A surface that mixes greasy side chains with charges of both signs makes conflicting demands: a binder has to cover the nonpolar parts without cutting charged groups off from water or a partner. Such a surface, built largely from strands, is the site here on coiled-coil domain-containing protein 94 from flowering plants (Mesangiospermae). The binder is a nanobody. All structures and changes in binding described here are computer predictions, with no laboratory measurement behind them.

The target sequence, possibly one domain of the protein: MVRIMLPMSIRCNTCENCMCRGTKFNARKQEIPGETYMGIQIFRFYFKCNRCAAELTMRSDPQTADYIVGPEATRLNAEDEAAHEMIQPLQNLAL

The starting nanobody: QVQLQESGGGLVQPGGSLRLSCAASGTIANIFIIGWYRQAPGKERELVASIDVGGFTVYAESVEGRFTISRDNVKNTLYLQMNSLKPEDTAMYYCRDEDGGSWGQGTQVTVSS

This is the structural model for those sequences.
């Protein structure tokens, strides 16, 4: 079990709850056996919606240096984030 | 092949703090995921924390709230700030390039009264 901060904003497809980028979750991290991109390991995370407890998934995508949310939720883009008055977590990213 | 070198380990009393550094031979900003692992005697190597290029962080539950991972692309260095250290944090700490699987040589952290 690991502690993660959500790398993007998502909407739960079960209860339509919106969870902002930076929201903290307890997650199970899994290495996906035999799945790599150009030698880079792909990881999957399992966590729960903080409103309805539906299981949500997300996996790393080394090809794009980003993450893909599983079918249990819908990724919100920057336009949707602004419309929901979500906090800008980009200032908190250490690059 | 990225070469990694850890530093900053040492002996510290319980409740103390240490800051570990990992210097990379290549550009750290080109590494998608980089992190810290630790291995106590007789135990398997375990993830402590990792960070990606977008700042997404992962922490072991046992260290969340006490340890902070960061990367400084200007100094080309990965950091681990360890606060409120406990004897169970005693281990050899390793920097790892999660992309290519390279490991540093390790730096020893010992927490004892």
């Amino acid at each position: 079990m690991v502690r993660i901060m959500l790398p993007m904003s998502i909407r739960c497809n079960t209860c339509e709850n919106c969870m902002c980028r930076g929201t903290k979750f307890n997650a199970r991290k899994q290495e996906i056996p035999g799945e790599t991109y150009m030698g880079i390991q792909i990881f999957r995370f399992y966590f729960k919606c903080n409103r309805c407890a539906a299981e949500l998934t997300m996996r790393s995508d080394p090809q794009t240096a980003d993450y893909i949310v599983g079918p249990e939720a819908t990724r919100l883009n920057a336009e949707d984030e602004a419309a929901h008055e979500m906090i800008q977590p980009l200032q908190n990213l250490a690059l | 092949q990225v070469q990694l070198q850890e530093s900053g380990g040492g002996l510290v009393q319980p409740g103390g703090s240490l800051r570990l550094s990992c210097a990379a031979s290549g550009t750290i900003a080109n590494i998608f995921i980089i992190g810290w692992y630790r291995q106590a005697p007789g135990k398997e190597r375990e993830l402590v924390a990792s960070i990606d290029v977008g700042g997404f962080t992962v922490y072991a539950e046992s260290v969340e709230g006490r340890f902070t991972i960061s990367r400084d692309n200007v100094k080309n260095t990965l950091y681990l700030q360890m606060n409120s250290l406990k004897p169970e944090d005693t281990a050899m700490y390793y920097c790892r390039d999660e992309d290519g699987g390279s490991w540093g040589q390790g730096t020893q952290v010992t927490v004892s009264s």

Residues are numbered sequentially along each chain, not by an antibody scheme. Each variant makes one substitution in the working design, the best so far, and is compared with it.

V53W puts a large indole in the binder's CDR2, where Val53 only grazes the target's Ala65. The variant ranks lower and is not carried forward. Its position on the target is uncertain, so the cause is too, though tryptophan may simply be too bulky here.

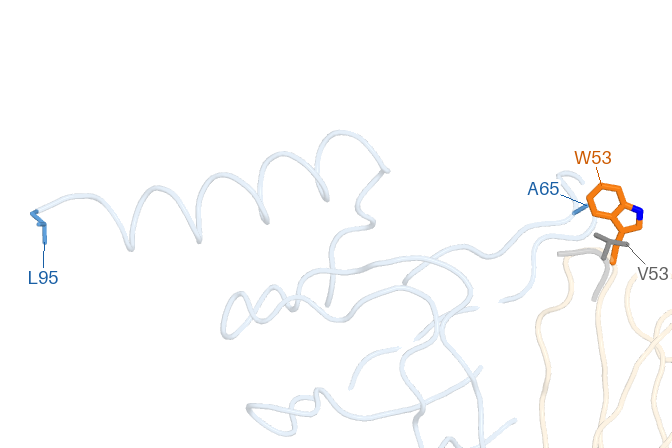
V53W near target Ala65 and Leu95, with the old side chain in gray, the new one in orange and target residues in blue. Only one of the repeated predictions is pictured each time, with dashes for its possible hydrogen bonds; the text follows the consensus of the predictions, so the two can differ.

F56L changes a CDR2 phenylalanine that rests against the target's Ile4, Met5, Pro7, Phe45, Met58 and Tyr67. Predicted affinity decreases, and no reliable arrangement of the complex emerges. Leucine is hydrophobic too, but it may lack the breadth to cover this patch as a flat ring does.

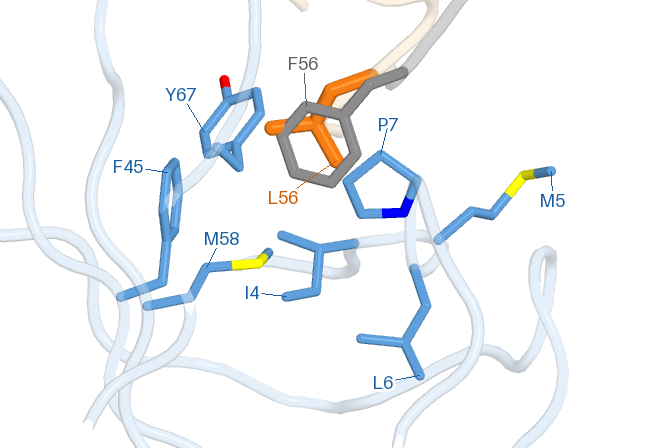
F56L among target Ile4, Met5, Leu6, Pro7, Phe45, Met58 and Tyr67.

Next door, T57I swaps a hydroxyl for hydrocarbon at a residue that brushes the target's Arg3, Ile4 and Met5. This is a poorer predicted binder, so threonine stays. The variant cannot be placed with confidence, and the light original contacts do not explain the loss.

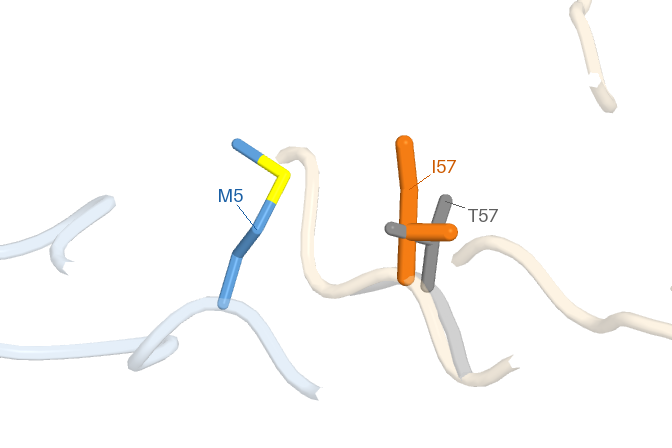
T57I beside target Met5.

G54R adds a long, positive side chain to CDR2, where glycine makes no consistent contact with the target. Predicted affinity increases, and this variant becomes the working design. Arg54 forms a salt bridge with the target's Asp66, although it also comes near the like charge of the target's Arg75. The new ion pair appears to outweigh that repulsion, perhaps because a flexible arginine can turn toward the acid.

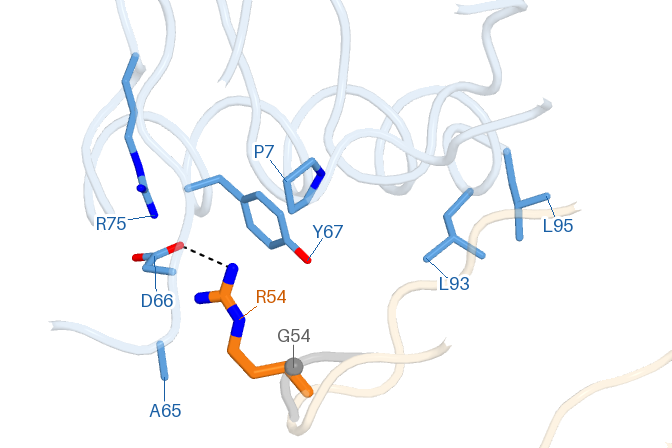
G54R with target Pro7, Ala65, Asp66, Tyr67, Arg75, Leu93 and Leu95.

F56D introduces an acid in place of the ring that, in the new working design, lies against the target's Leu6 and Pro7. The variant ranks far lower, with no trustworthy binding geometry. Aspartate gives up the nonpolar surface and brings a charge that is costly to remove from water, which probably explains why the drop is steeper than with leucine.

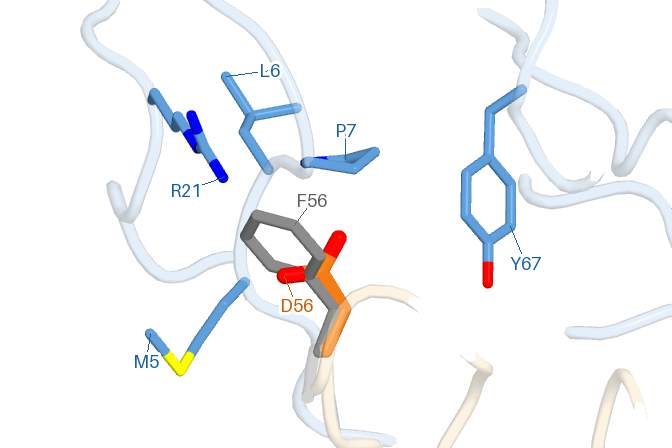
F56D, laid onto the earlier design's pose, with target Met5, Leu6, Pro7, Arg21 and Tyr67.

In CDR1, F32L replaces a ring that contacts the target's Ser60, Pro62, Ala65, Asp66 and Tyr67. The result is a poorer predicted binder whose placement is unresolved. Aromatic faces fit well against proline and tyrosine rings, and a branched aliphatic chain may be an incomplete stand-in.

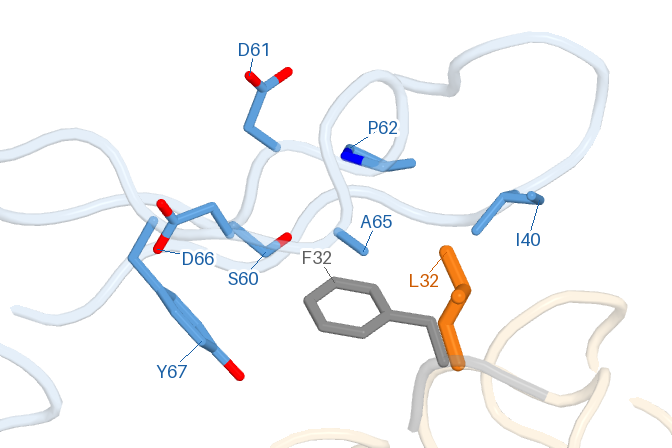
F32L with target Ile40, Ser60, Asp61, Pro62, Ala65, Asp66 and Tyr67.

F32E puts a carboxylate where the same ring meets the target's Pro62, Tyr67 and their neighbors. Predicted affinity decreases sharply, and Phe32 is retained. There is no dependable structure to inspect, but glutamate would both forfeit the ring's packing and bring negative charge near the target's Asp61 and Asp66.

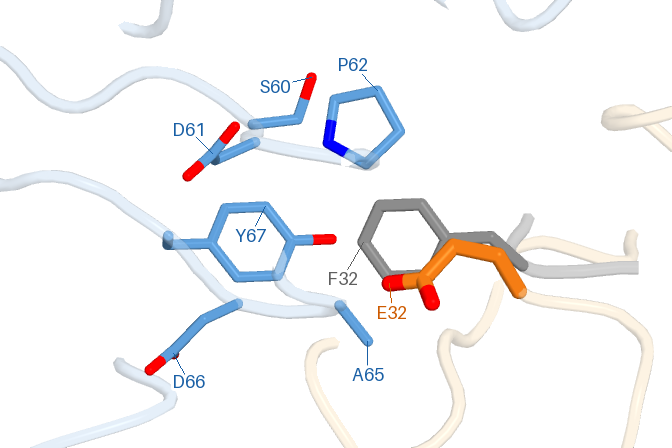
F32E with target Ser60, Asp61, Pro62, Ala65, Asp66 and Tyr67.

In CDR3, E98D shortens by one methylene an acid that forms a salt bridge with the target's Lys29 and leans on its Phe43. This variant ranks higher and takes over as the working design, carrying Arg54 with it. Asp98 still touches Phe43, but the salt bridge is absent from this model, so the contacts do not account for the gain. A shorter chain has less freedom to lose on binding, which might contribute.

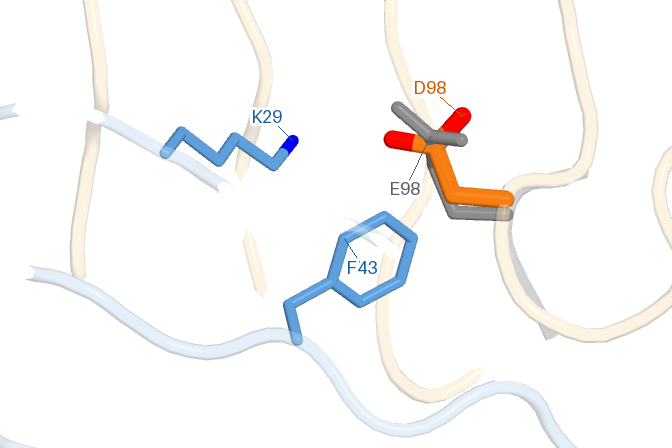
E98D beside target Lys29 and Phe43.

D98Y offers an aromatic ring where the aspartate touches the target's Phe43. The variant is a far poorer predicted binder and adopts no convincing pose. An aromatic neighbor does not guarantee room for stacking: tyrosine may be too large, and it removes the negative charge near the target's Lys29.

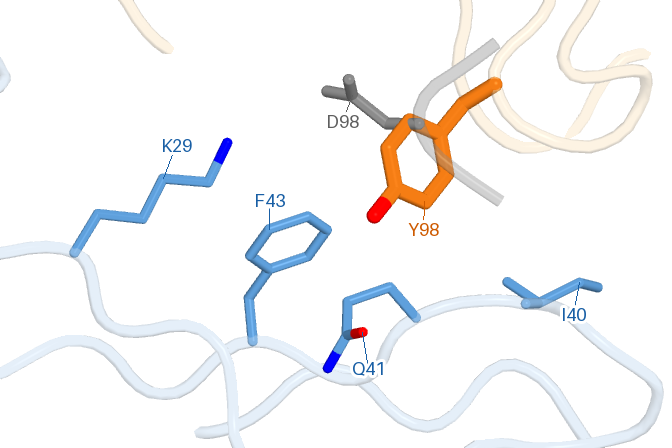
D98Y with target Lys29, Ile40, Gln41 and Phe43.

D99I makes the adjacent CDR3 residue hydrophobic. Asp99 sits against the target's Ile40 and shares a backbone hydrogen bond with its Gln41. The substitution ranks lower and is dropped. Ile99 still meets Ile40, but the hydrogen bond is gone. Side chains influence backbone shape, and a β-branched residue may shift the loop out of bonding position.

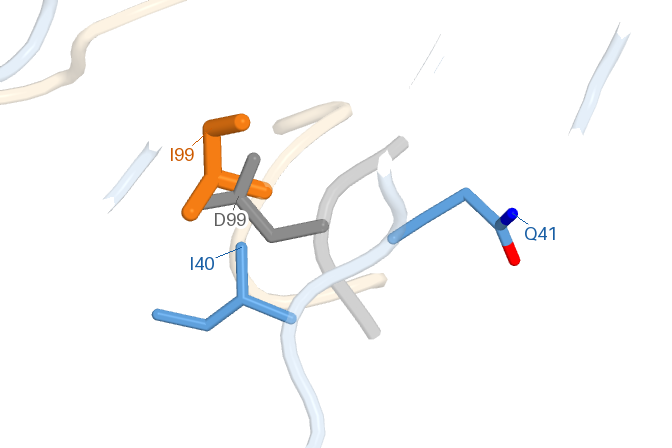
D99I beside target Ile40 and Gln41.

F32L comes up again, now in the design containing Asp98, where Phe32 still contacts the target's Ser60, Pro62, Ala65, Asp66 and Tyr67. Once more, predicted affinity decreases. This time the contacts can be read: Leu32 keeps Pro62 and picks up Ile40, but loses the others. That supports the idea that leucine cannot span the patch.

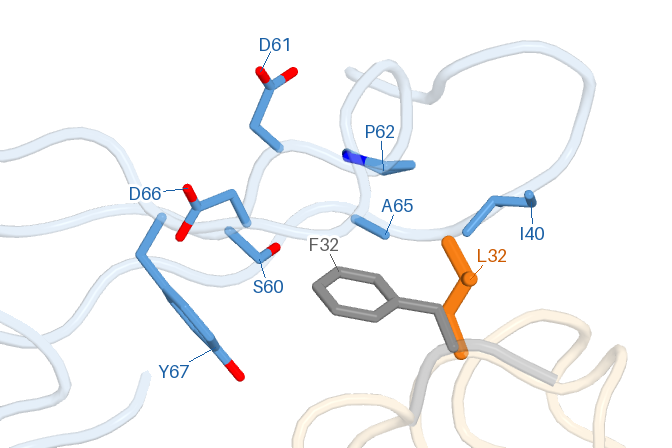
F32L in the Asp98 design, with target Ile40, Ser60, Asp61, Pro62, Ala65, Asp66 and Tyr67.

F32M sets a flexible, unbranched chain in place of that ring and its contacts from target Ser60 to Tyr67. It is a poorer predicted binder, and phenylalanine remains. Met32 reaches Pro62, Ala65, Asp66 and Tyr67, missing only Ser60. Since similar reach is not enough, the ring's flatness and rigidity probably matter as well.

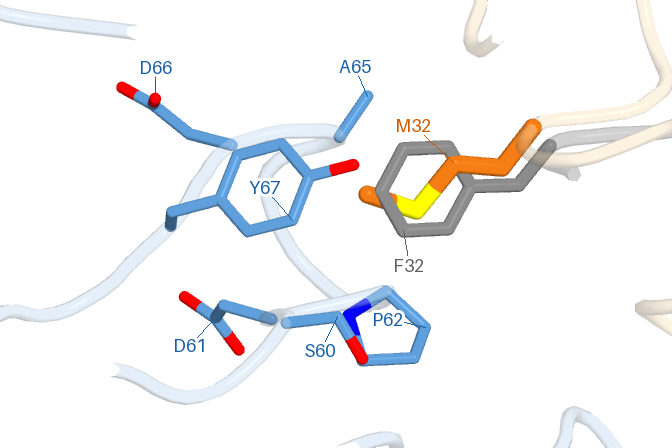
F32M with target Ser60, Asp61, Pro62, Ala65, Asp66 and Tyr67.

Y59R exchanges an aromatic side chain for a positive one in CDR2, where Tyr59 engages the target through a backbone-to-backbone hydrogen bond with Arg3. The variant ranks much lower. Arg59 preserves that bond, so the listed contacts leave the drop unexplained. Repulsion from the target's Arg3 and Lys24 is a plausible cause, as is the loss of the ring.

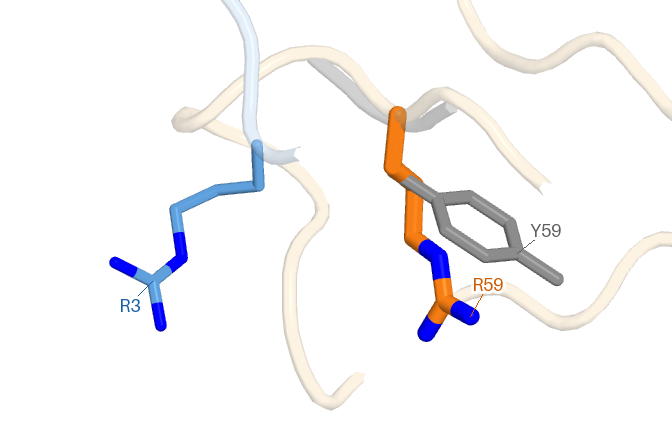
Y59R beside target Arg3.

D98R reverses the charge of the short acid resting on the target's Phe43. Predicted affinity decreases steeply, and the complex has no well-defined geometry. Arginine would be bulky like tyrosine and would also put positive charge near the target's Lys29.

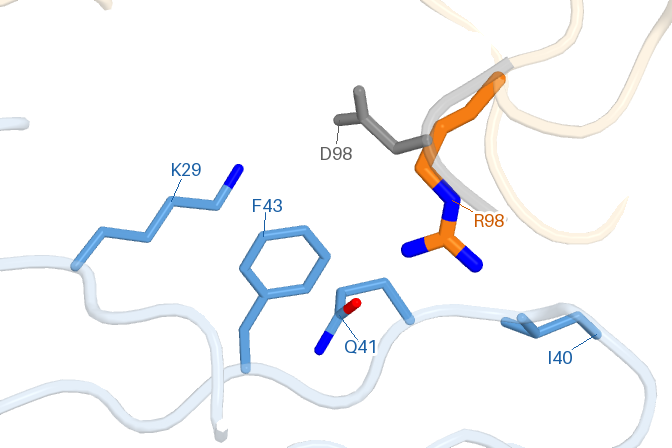
D98R with target Lys29, Ile40, Gln41 and Phe43.

D52F places a ring in CDR2, where Asp52 both hydrogen-bonds to and lies against the target's Tyr67. This variant ranks lower, leaving the working design unchanged. Phe52 nestles among the target's Phe43, Phe45 and Tyr67, but cannot make the hydrogen bond.

The effects spread along the binder. Phe32 leaves target Tyr67 and gains Ile40 and Asp61, Val53 settles on Ala65, Asp98 loses Phe43, and Asp99 loses its backbone bond to Gln41. The new aromatic packing seems not to repay the lost bonds and disturbed neighbors.

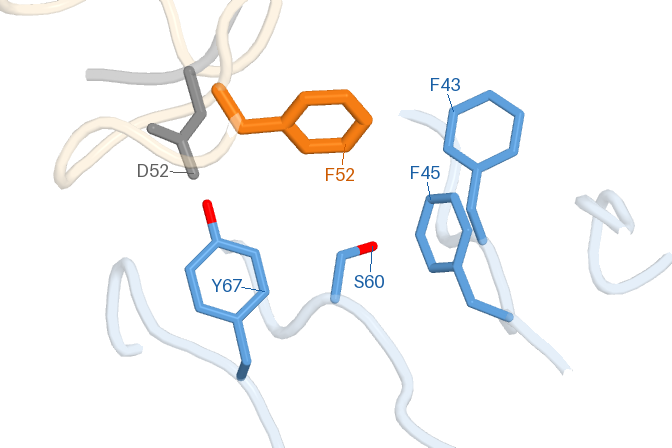
D52F with target Phe43, Phe45, Ser60 and Tyr67.

Y59W enlarges the ring of the residue whose backbone pairs with the target's Arg3. The variant is a far better predicted binder and becomes the working design. Trp59 keeps the backbone bond and packs against the target's Arg3, Ile4, Met5, Lys24 and Leu95. An indole can cover nonpolar groups and lie along arginine and lysine side chains without repelling them, which would explain the contrast with Arg59.

Other binder residues adjust. Thr57 and the framework residue Ile69 now touch target Leu95, while Phe56 gains Arg21 and gives up Ile4 and Tyr67. Arg54 no longer packs closely on Asp66, though their salt bridge remains.

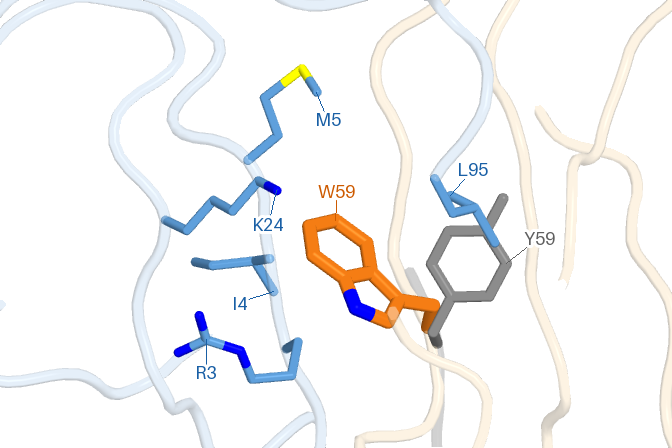
Y59W with target Arg3, Ile4, Met5, Lys24 and Leu95.

D98S substitutes a small, neutral side chain for Asp98, which in this working design forms a salt bridge with the target's Lys29 and contacts its Phe43. Predicted affinity decreases greatly. Ser98 only skims the target's Ile40 and Gln41. The binder's Ile33 also loses target Phe43, its Glu61 loses Arg3, and its Arg96 loses a salt bridge with Glu31. Bulk cannot be the problem with serine, so the negative charge, missing from the tyrosine and arginine variants too, is probably what this position needs.

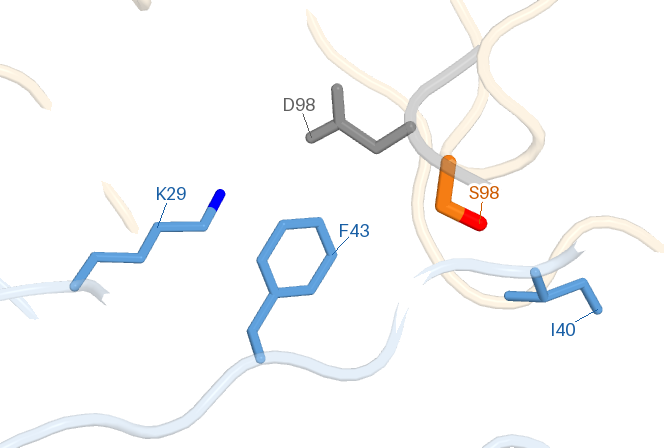
D98S with target Lys29, Ile40 and Phe43.

The best design overall combines G54R, E98D and Y59W. It ranks far higher than the starting nanobody, and its interface is predicted with confidence.

Its sequence: QVQLQESGGGLVQPGGSLRLSCAASGTIANIFIIGWYRQAPGKERELVASIDVRGFTVWAESVEGRFTISRDNVKNTLYLQMNSLKPEDTAMYYCRDDDGGSWGQGTQVTVSS

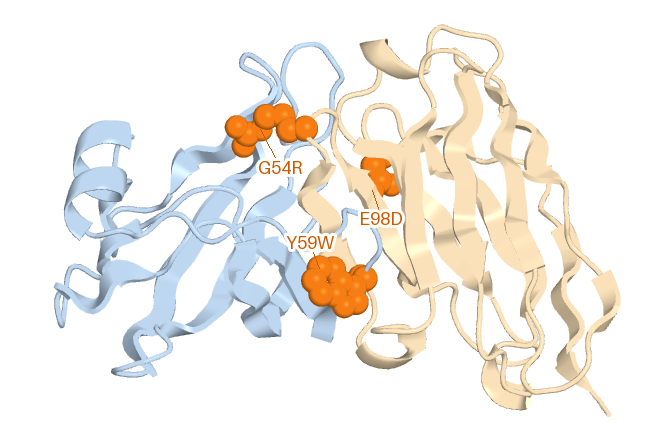
The whole final complex, with the target in pale blue, the binder in pale orange and the side chains that differ from the start as orange spheres.

Against this target, the predictions favor a CDR2 that pairs with the N-terminal strand, with backbone bonds from binder Thr57 to target Met5 and from Trp59 to Arg3, while Val58 covers the target's Val2, Ile4 and Phe45. They favor aromatic rings at key points: tryptophan at binder position 59, phenylalanine at 56 against target Met5 and Pro7, and phenylalanine at 32 against target Pro62 and Tyr67.

Around these rings, the preferred side chains are polar and matched to a partner: binder Asp52 bonding to target Tyr67, Arg54 pairing with Asp66, and a short acid at 98 near Lys29 and Phe43. Aspartate at 99 goes with an intact backbone bond to target Gln41.

The predictions most strongly disfavor acids at binder positions 32 and 56, arginine at 59, and loss of the acid at 98. They also argue against trading the phenylalanines for nonaromatic hydrophobes, and against the added hydrophobic bulk tried at 52, 53, 57 and 99, even where a nonpolar target residue lies within reach.